Scientist: The target is putative fimbrial protein Z, a LuxR/UhpA-family transcriptional regulator from Vibrio.

Target sequence: MKKHLNILIADTQPVFREGLDLIIRQRMNVDGIFHADKQTEVFNTLKEKSIDIIIMDIFLLDCNAIQITRTIINRGFDGVIIFLTAQEISNYSALVAKEGARGCLSKREDSRVIVDALITASKGYSVFKKDVTNDRPLLSIREKMVFDYLVKGHCNQEIASLLSLSEKTISTYKCRILRKFNVKSIVEILNITQVEDYCS

Starting binder: SSEALEILEELYEDFERFAKKYKESGNKDEEIYQVLQDLFSMGMQLYMEYGDDDEEIKELFERLERLARKVFYN

Backbone model:
């Protein structure tokens, strides 16, 4: 049955919430749009209103919103949680999906893309951005730089010096890259890439 | 685990150093900002994996989060 939606926007920036509110009302069938900038307001709204979609930034004034997503779902929320953030979504998409969110989008997206994702999510679909090539995970800009140094044969110590980071931080970058590719070594990534190049 | 805590400690130290450089740039250096975003998300991942069971990781991540808010949300 088609119904008008109730939407909660949880974000610290009033001008952003007001702008998003206006765009949603222009393009979606909504009964109400509610605002929050801290977790107490989120939970009070969920107690008092039947919310269909929560749009959530990574930071609220009093918490990080990833932390409370698990609690929202465990308390019986049966709607959809979509993260909308100014942060690099490549760093967060897998993490928020594991916690039960149905999407993670950039605030830099065109408003039409954001609204289309909300409509799609309201129909029960996940709306996570896929890798451009379909055969590569989404790496951050800096992860791509670290990866490039690794394939050129630089050791962690050299990369740490070049980027002014600790060797443990470079090792952490390497581990994230390997985890995103679901492999155990950089060599395995190169072998997969070479196979795909020949399989055209 | 003690390995995760050691990693988070080094992430925190790198974050502090880069946050200082970012402030010195007038909060404008995009390359430094990208590093700060990566470091914080790495800390968040450790927190979500271990923070419920490791109070030291939880407390250190909470310190990192307070610092990151000053950088990301002025």
């Amino acid at each position: 049955m088609k119904k008008h939606l109730n939407i909660l926007i949880a974000d610290t920036q009033p001008v952003f919430r007001e702008g998003l509110d206006l765009i949603i009302r222009q393009r979606m069938n909504v009964d109400g749009i509610f605002h929050a900038d801290k977790q107490t307001e989120v939970f009070n709204t969920l107690k008092e209103k039947s919310i269909d979609i929560i749009i959530m930034d990574i930071f609220l004034l009093d918490c990080n919103a990833i932390q409370i997503t698990r609690t929202i779902i465990n308390r019986g929320f049966d709607g959809v949680i979509i993260f909308l953030t100014a942060q690099e979504i490549s760093n967060y998409s897998a993490l928020v999906a594991k916690e039960g969110a149905r999407g993670c989008l950039s605030k830099r997206e065109d408003s039409r893309v954001i609204v289309d994702a909300l409509i799609t999510a309201s129909k029960g679909y996940s709306v996570f951005k896929k890798d451009v090539t379909n055969d590569r995970p989404l790496l951050s800009i800096r992860e791509k730089m670290v990866f490039d140094y690794l394939v050129k044969g630089h050791c962690n110590q050299e990369i740490a010096s070049l980027l002014s980071l600790s060797e443990k931080t470079i090792s952490t970058y390497k581990c994230r890259i390997l985890r995103k590719f679901n492999v155990k070594s950089i060599v395995e990534i190169l072998n997969i890439t070479q196979v795909e190049d020949y399989c055209s | 685990s003690s390995e995760a805590l050691e990693i988070l400690e080094e992430l925190y130290e790198d974050f502090e150093r880069f946050a200082k450089k970012y402030k010195e740039s007038g909060n404008k250096d995009e390359e430094i900002y990208q590093v700060l975003q990566d470091l914080f998300s790495m800390g968040m991942q450790l927190y979500m994996e271990y923070g419920d069971d490791d109070e030291e990781i939880k407390e250190l991540f909470e310190r990192l989060e307070r610092l990151a808010r000053k950088v990301f949300y002025n």

Colleague: All structures and binding outcomes here come from prediction rather than measurement.

Scientist: Does the mutant with E10A, F61Y, E65F and R69Y enhance affinity, reduce it or leave it unchanged?

Colleague: It is predicted to enhance it greatly, and becomes the incumbent. On binder helix 3, Phe65 trades a backbone hydrogen bond for packing against target Phe59, Cys63 and Asn64. Tyr69 stays against target Phe59 and hydrogen-bonds to Thr12, while Tyr61 bonds to target Asn64. On helix 1, Ala10 gives up a bond to target Ser166. Aromatic rings plausibly suit the greasy Phe59 loop better than charges, but the edits share the credit.

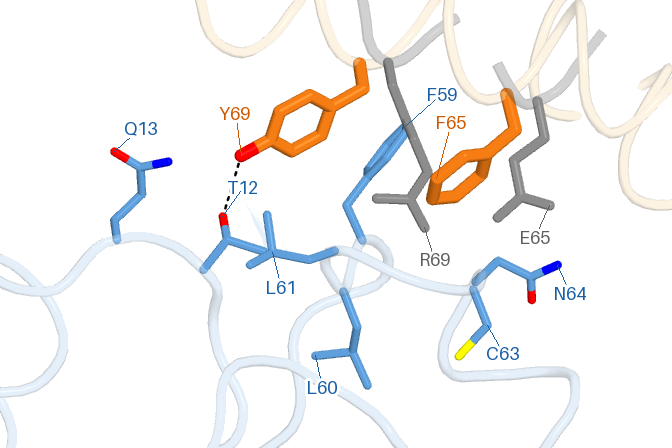
R69Y and E65F near target Thr12, Phe59, Cys63 and Asn64, with old side chains gray, new ones orange and target residues blue. In every panel, a dashed line is a polar contact in that particular model; the text goes by what most predictions agree on, which may be fewer bonds.

Scientist: Should Q37D, L39H, F65L and A68S together strengthen or weaken binding?

Colleague: They are expected to weaken it greatly, and no reliable pose emerges. In the incumbent, Gln37 bonds to the backbone of target Glu88, and Phe65 and Ala68 lean on target Phe59. Thinning that nonpolar cover may hurt, as may an acid near Glu88. Binder Leu39 only grazes the target.

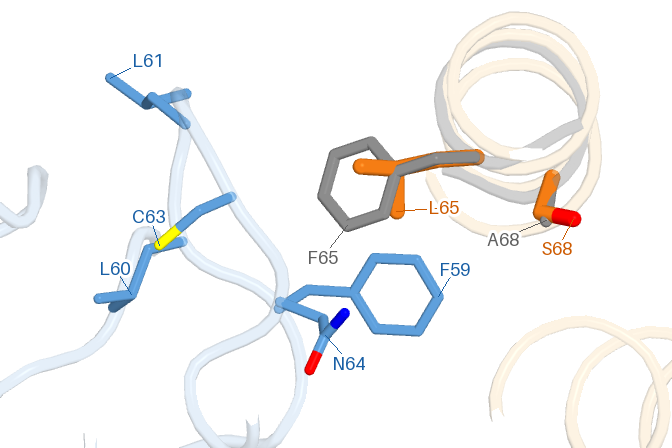
F65L and A68S laid onto the earlier pose, beside target Phe59, Cys63 and Asn64.

Scientist: How does L11Q compare with the incumbent?

Colleague: It is predicted to fall far short. Leu11, on binder helix 1, rests against target Thr169, whereas glutamine hydrogen-bonds to target Thr172. That bond apparently cannot repay the loss of nonpolar packing.

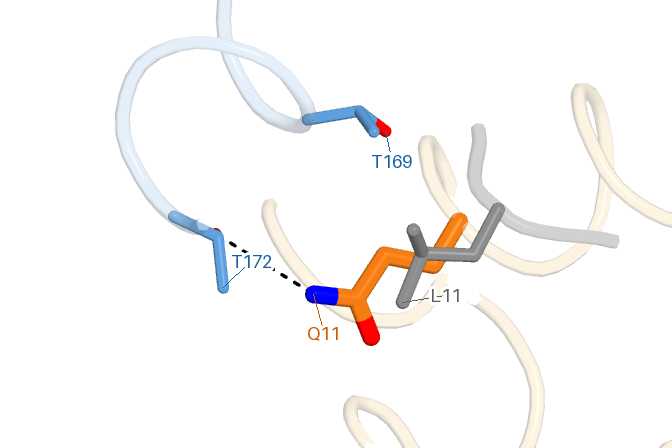
L11Q beside target Thr169 and Thr172.

Scientist: How would you classify F18Q, D38I, M42Y and F65Q combined?

Colleague: As strongly affinity-reducing in the prediction, with the binder docking differently. On helix 2, Asp38 loses its hydrogen bonds to target Asn91, Ser140 and Tyr173, and position 42 leaves target Thr172, Tyr173 and Arg176. Binder positions 18 and 65 abandon their packing sites too. Removing several anchors at once probably explains the move.

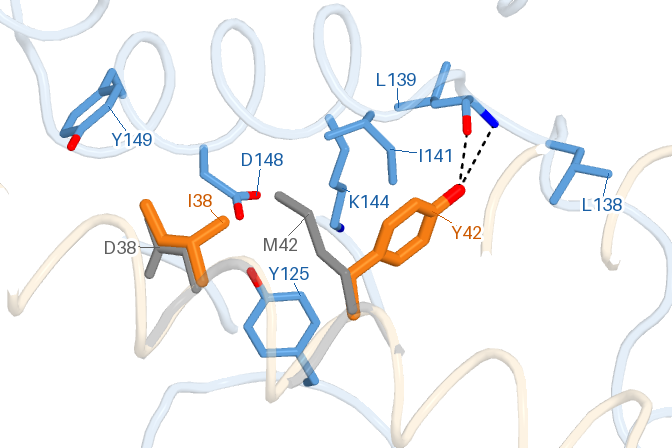
D38I and M42Y, with the old binder laid onto the new pose, near target Leu139, Ile141 and Lys144.

Scientist: What do you expect from Q37E with L64F?

Colleague: Lower predicted affinity. Binder Glu37 keeps the backbone bond to target Glu88, and binder position 64 has no lasting target contact before or after. The contacts don't explain the drop, though neighboring acids may repel.

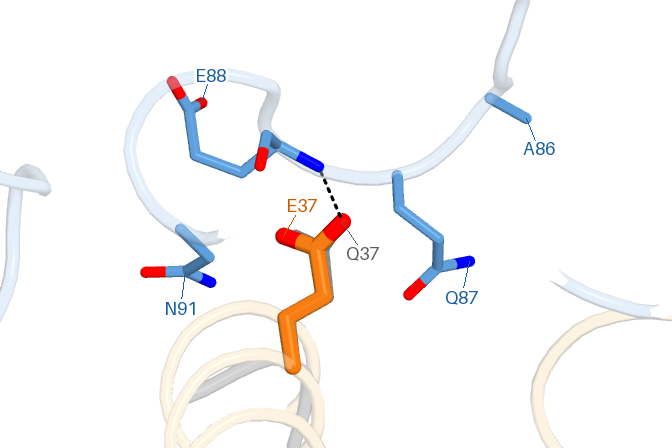
Q37E near target Gln87, Glu88 and Asn91.

Scientist: Where does the mutant with D38S, S41L, Y47F and Y69H stand?

Colleague: Far below the incumbent in the model, without a trustworthy pose. Serine shortens binder Asp38 and removes its charge. Leucine cannot make Ser41's side-chain bond to target Arg176, nor phenylalanine Tyr47's bond to target Gln67, and histidine offers target Phe59 a smaller ring. Any of these could contribute.

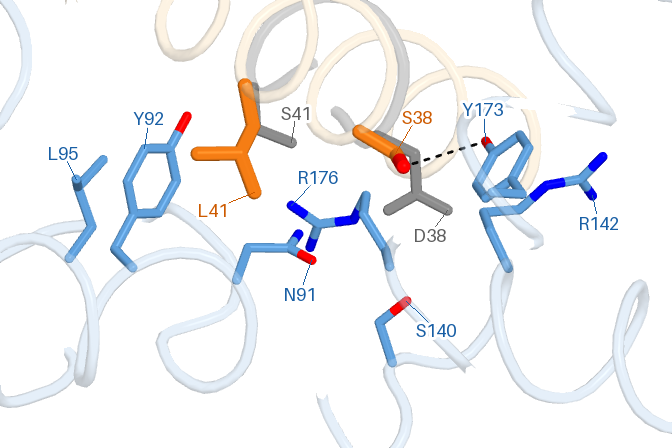
D38S and S41L near target Asn91, Ser140, Tyr173 and Arg176.

Scientist: Is R17H with M42Y enhancing, reducing or neutral?

Colleague: Strongly reducing, as predicted. His17 loses the bond that binder Arg17 makes to the backbone of target Ser164. Tyr42 keeps methionine's packing partners and adds a bond to target Glu143, but binder Ser41 loses one to Arg176. The rigid ring may disturb its neighbors, though histidine could equally be responsible.

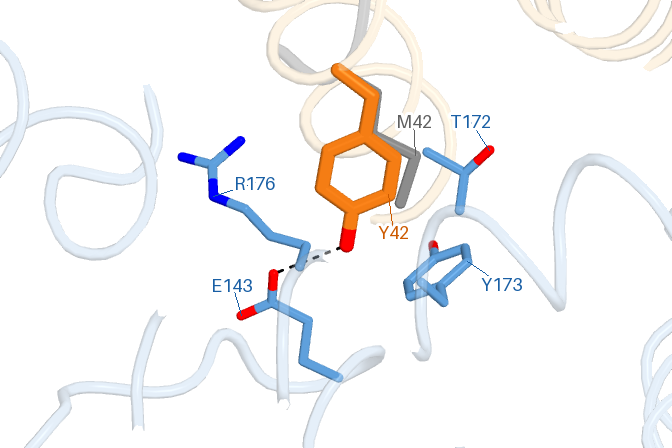
M42Y among target Glu143, Thr172, Tyr173 and Arg176.

Scientist: Should Q37S alone help or hurt?

Colleague: It is expected to hurt binding. Binder Ser37 bonds to target Gln87 instead of the Glu88 backbone. New contacts elsewhere, including a salt bridge from binder Glu30 to target Arg108, don't compensate, which suggests glutamine's reach matters.

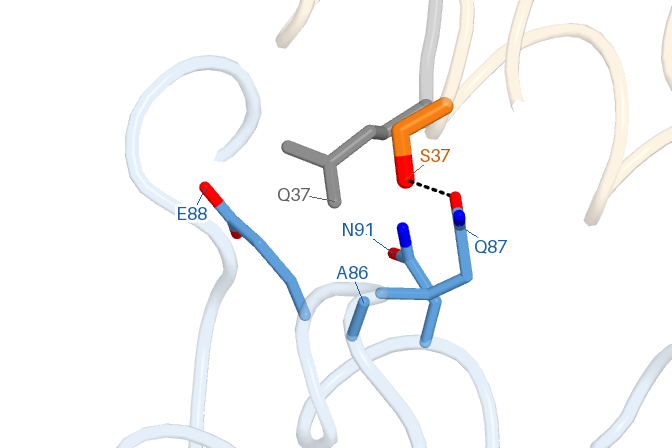
Q37S beside target Gln87 and Glu88.

Scientist: How does F72Q measure up?

Colleague: It is predicted to outperform the incumbent, and replaces it. On binder helix 3, Phe72 packs against target Phe59 and Gln87. Glutamine keeps the first contact and turns the second into a hydrogen bond, so an amide seems to suit this partly polar spot.

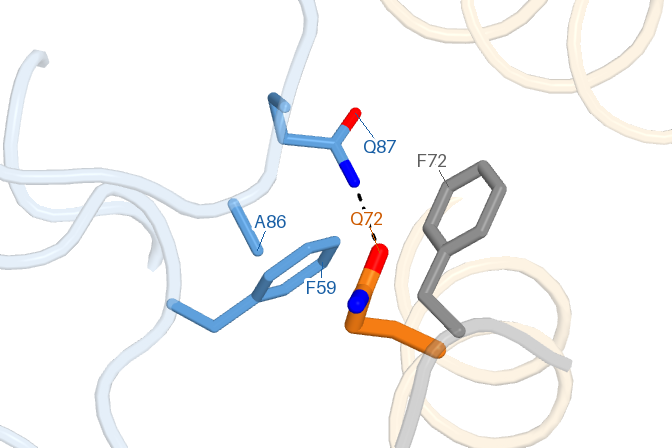
F72Q beside target Phe59 and Gln87.

Scientist: Which class fits A10S, Q34M, V35W and M42F together?

Colleague: Strongly affinity-reducing, by prediction. Binder positions 10, 34 and 42 keep their partners, while Trp35 spreads beyond target Arg142 to Met145, Leu163, Leu165 and Tyr173. The contacts don't account for the loss, although the added bulk may crowd the interface.

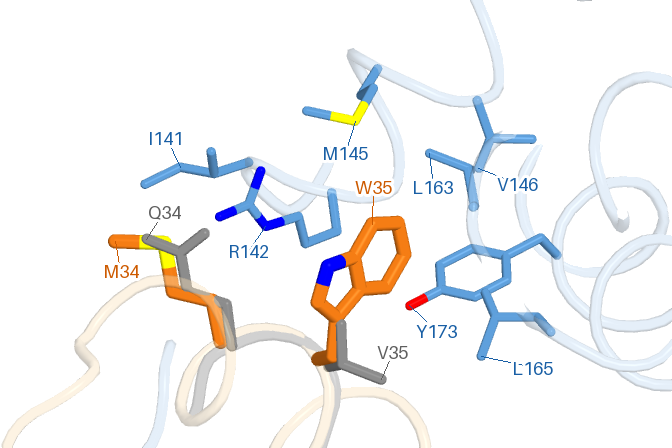
V35W and Q34M near target Ile141, Arg142, Met145 and Leu165.

Scientist: Would Q37A, S41K, M42F and Y47R raise or lower affinity?

Colleague: They are expected to lower it sharply, leaving no dependable pose. Binder Ser41 sits against target Asn91 and Tyr92 and bonds to Arg176, so lysine probably brings excess length and a repelling charge. The other edits alter side chains that rest on target Gln87, Tyr173 and Gln67, so the cause is unresolved.

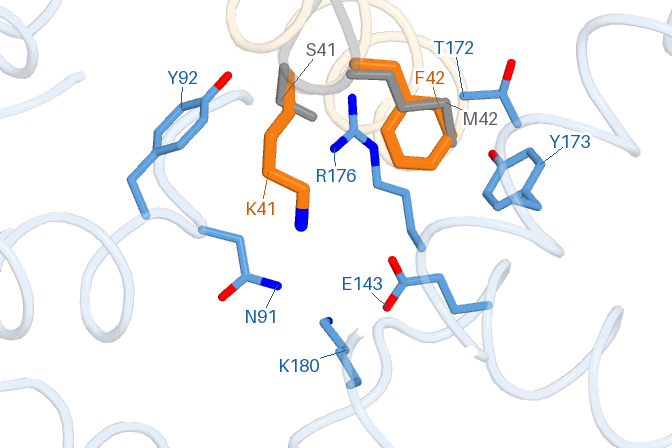
S41K and M42F near target Asn91, Tyr92, Tyr173 and Arg176.

Scientist: How does R17L with Q37M fare against the incumbent?

Colleague: Much worse in the prediction. Binder Leu17 only brushes target Ser164, losing arginine's backbone bond, while Met37 still packs against target Gln87. Both replacements of Arg17 so far lose that bond, which hints that it matters, but neither comes alone.

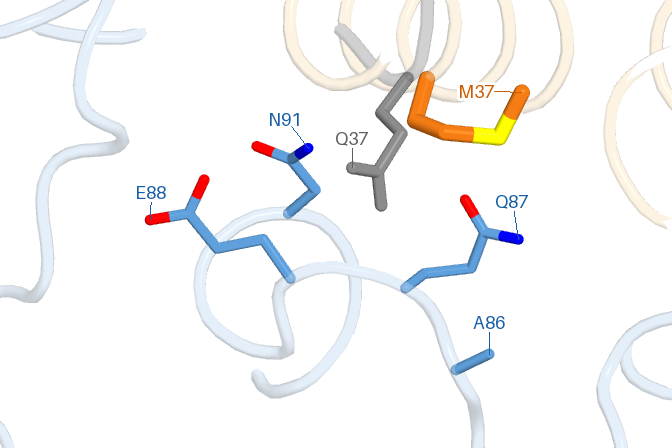
Q37M near target Gln87, Glu88 and Asn91.

Scientist: How do you classify Q34Y with Q45E?

Colleague: As affinity-enhancing in the model, making this the incumbent. On binder helix 2, Tyr34 keeps contact with target Ile141 and Arg142 and adds Glu88. Where Gln45 merely grazes target Arg176, Glu45 forms salt bridges with both Arg176 and Arg179, although binder Glu49 loses its bridge to the latter. Broader packing and matched charges could both contribute.

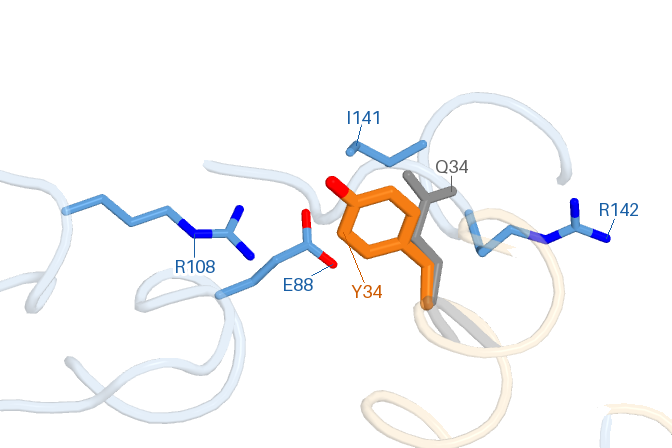
Q34Y near target Glu88, Ile141 and Arg142.

Scientist: What is the expectation for M42Q with E45I?

Colleague: A large drop in predicted affinity. Binder Ile45 cannot bridge the two target arginines, and Gln42 loses methionine's contact with target Tyr173. The mutant seems to give up both charge pairing and nonpolar packing in one area.

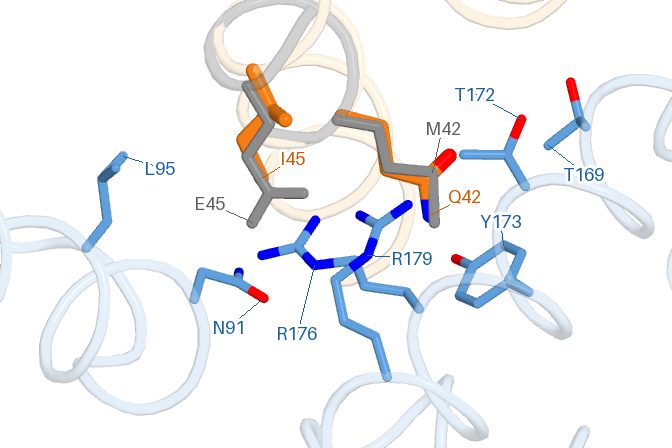
M42Q and E45I near target Tyr173, Arg176 and Arg179.

Scientist: How does Y69F compare?

Colleague: It roughly matches the incumbent in the prediction, so Tyr69 stays. Binder Phe69 keeps the packing against target Thr12 and Phe59 and adds Leu61. The hydroxyl appears dispensable.

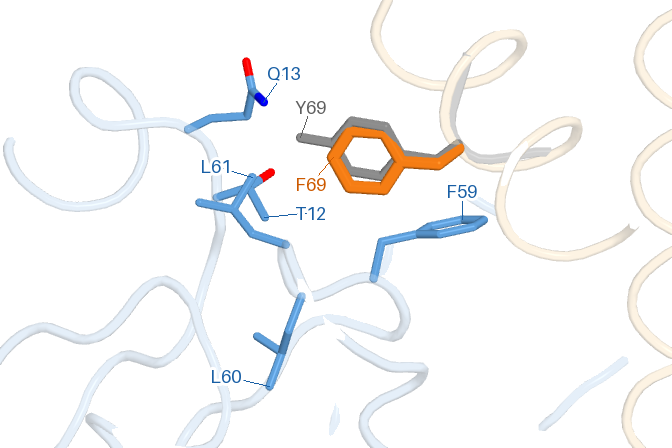
Y69F beside target Thr12, Phe59 and Leu61.

Scientist: Is E45M with Y69W enhancing, reducing or neutral?

Colleague: It is predicted to be reducing. Binder Met45 forfeits both salt bridges and makes only glancing contacts. Trp69 stays on target Phe59 but exchanges Thr12 for Leu61. The missing charge is a plausible cause, though tryptophan isn't tested separately.

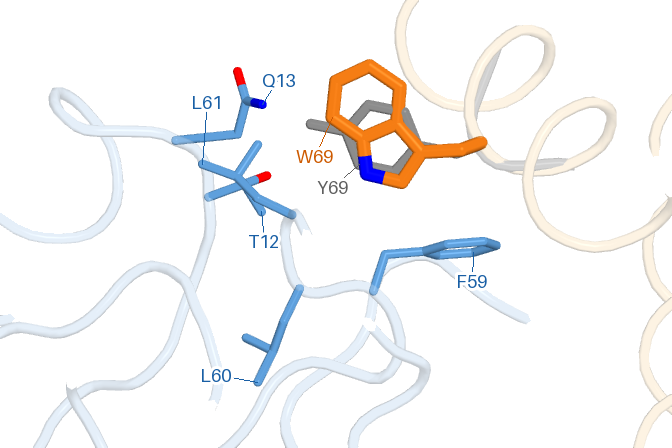
Y69W near target Thr12, Phe59 and Leu61.

Scientist: Should A10M, Q37E, F40W and E45V strengthen or weaken binding?

Colleague: They are expected to weaken it greatly, and the model finds no convincing pose. Binder Val45 removes the charge facing the target arginines, and Glu37 again puts an acid by target Glu88. Met10 and Trp40 add bulk where the incumbent meets target Lys168 and Phe59. Their separate effects are unknown.

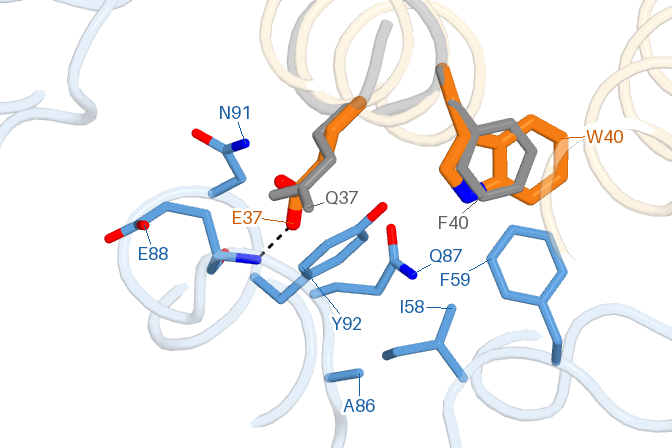
Q37E and F40W near target Phe59, Gln87 and Glu88.

Scientist: Where does the mutant with I7T, F40Y, F65N and Q72F rank?

Colleague: Below the incumbent in predicted binding. Binder Asn65 hardly reaches the target loop that Phe65 covers, and Phe72 undoes the favorable bond to target Gln87. Those losses seem to outweigh Tyr40's new bond to target Asn64. Binder position 7 stays marginal.

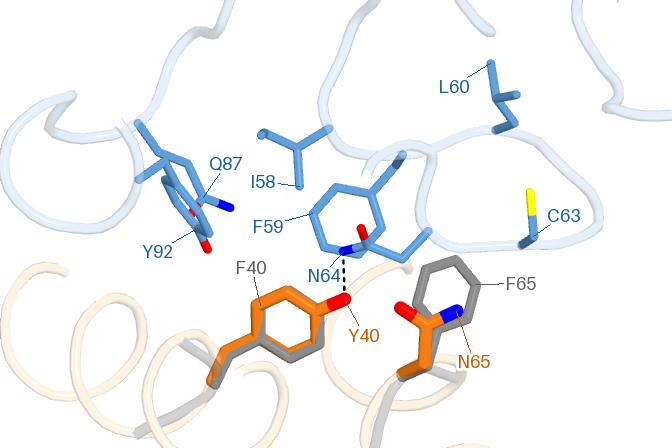
F40Y and F65N near target Phe59, Cys63 and Asn64.

Scientist: Which design comes out best overall?

Colleague: The one carrying E10A, Q34Y, Q45E, F61Y, E65F, R69Y and F72Q. It is predicted to bind far better than the start, with a confidently modelled interface.

Final binder: SSEALEILEALYEDFERFAKKYKESGNKDEEIYYVLQDLFSMGMELYMEYGDDDEEIKELYERLFRLAYKVQYN

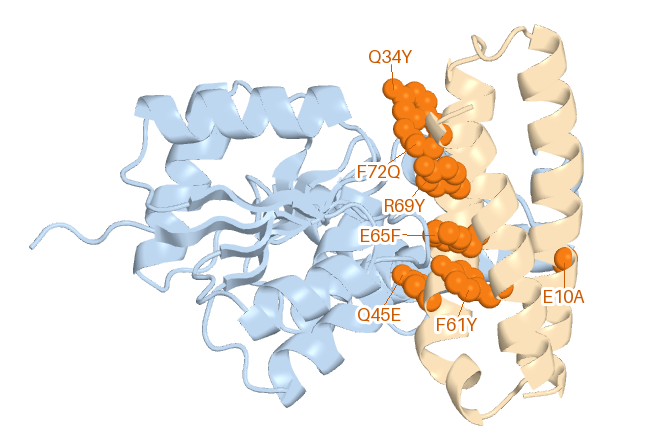
The final complex, with the target pale blue, the binder pale orange and side chains that differ from the start as orange spheres.

Scientist: What does this target want from a binder?

Colleague: The predictions favor rings around target Phe59: binder Phe40, Phe65, and tyrosine or phenylalanine at 69. At the edge of that patch they prefer Gln72, which can bond to target Gln87.

Along binder helix 2, they favor Gln37 by the target's Glu88 backbone, Asp38 bonding to Asn91, Ser140 and Tyr173, a small Ser41, and a flexible Met42 against Tyr173. Tyr34 adds packing, and Glu45 pairs with target Arg176 and Arg179. On helix 1, they favor nonpolar Leu11 against target Thr169 and Arg17 reaching the Ser164 backbone. Binder Asp14, Met44 and Met48 also carry contacts, but are never varied.

The predictions argue against glutamine at binder position 11 and serine at 37. More tentatively, since these edits come in groups, they disfavor acids at 37, bulk at 35 or 41, rings at 42, and losing the charge at 38 or 45 or the ring at 65. An extra contact alone is no assurance of better predicted binding.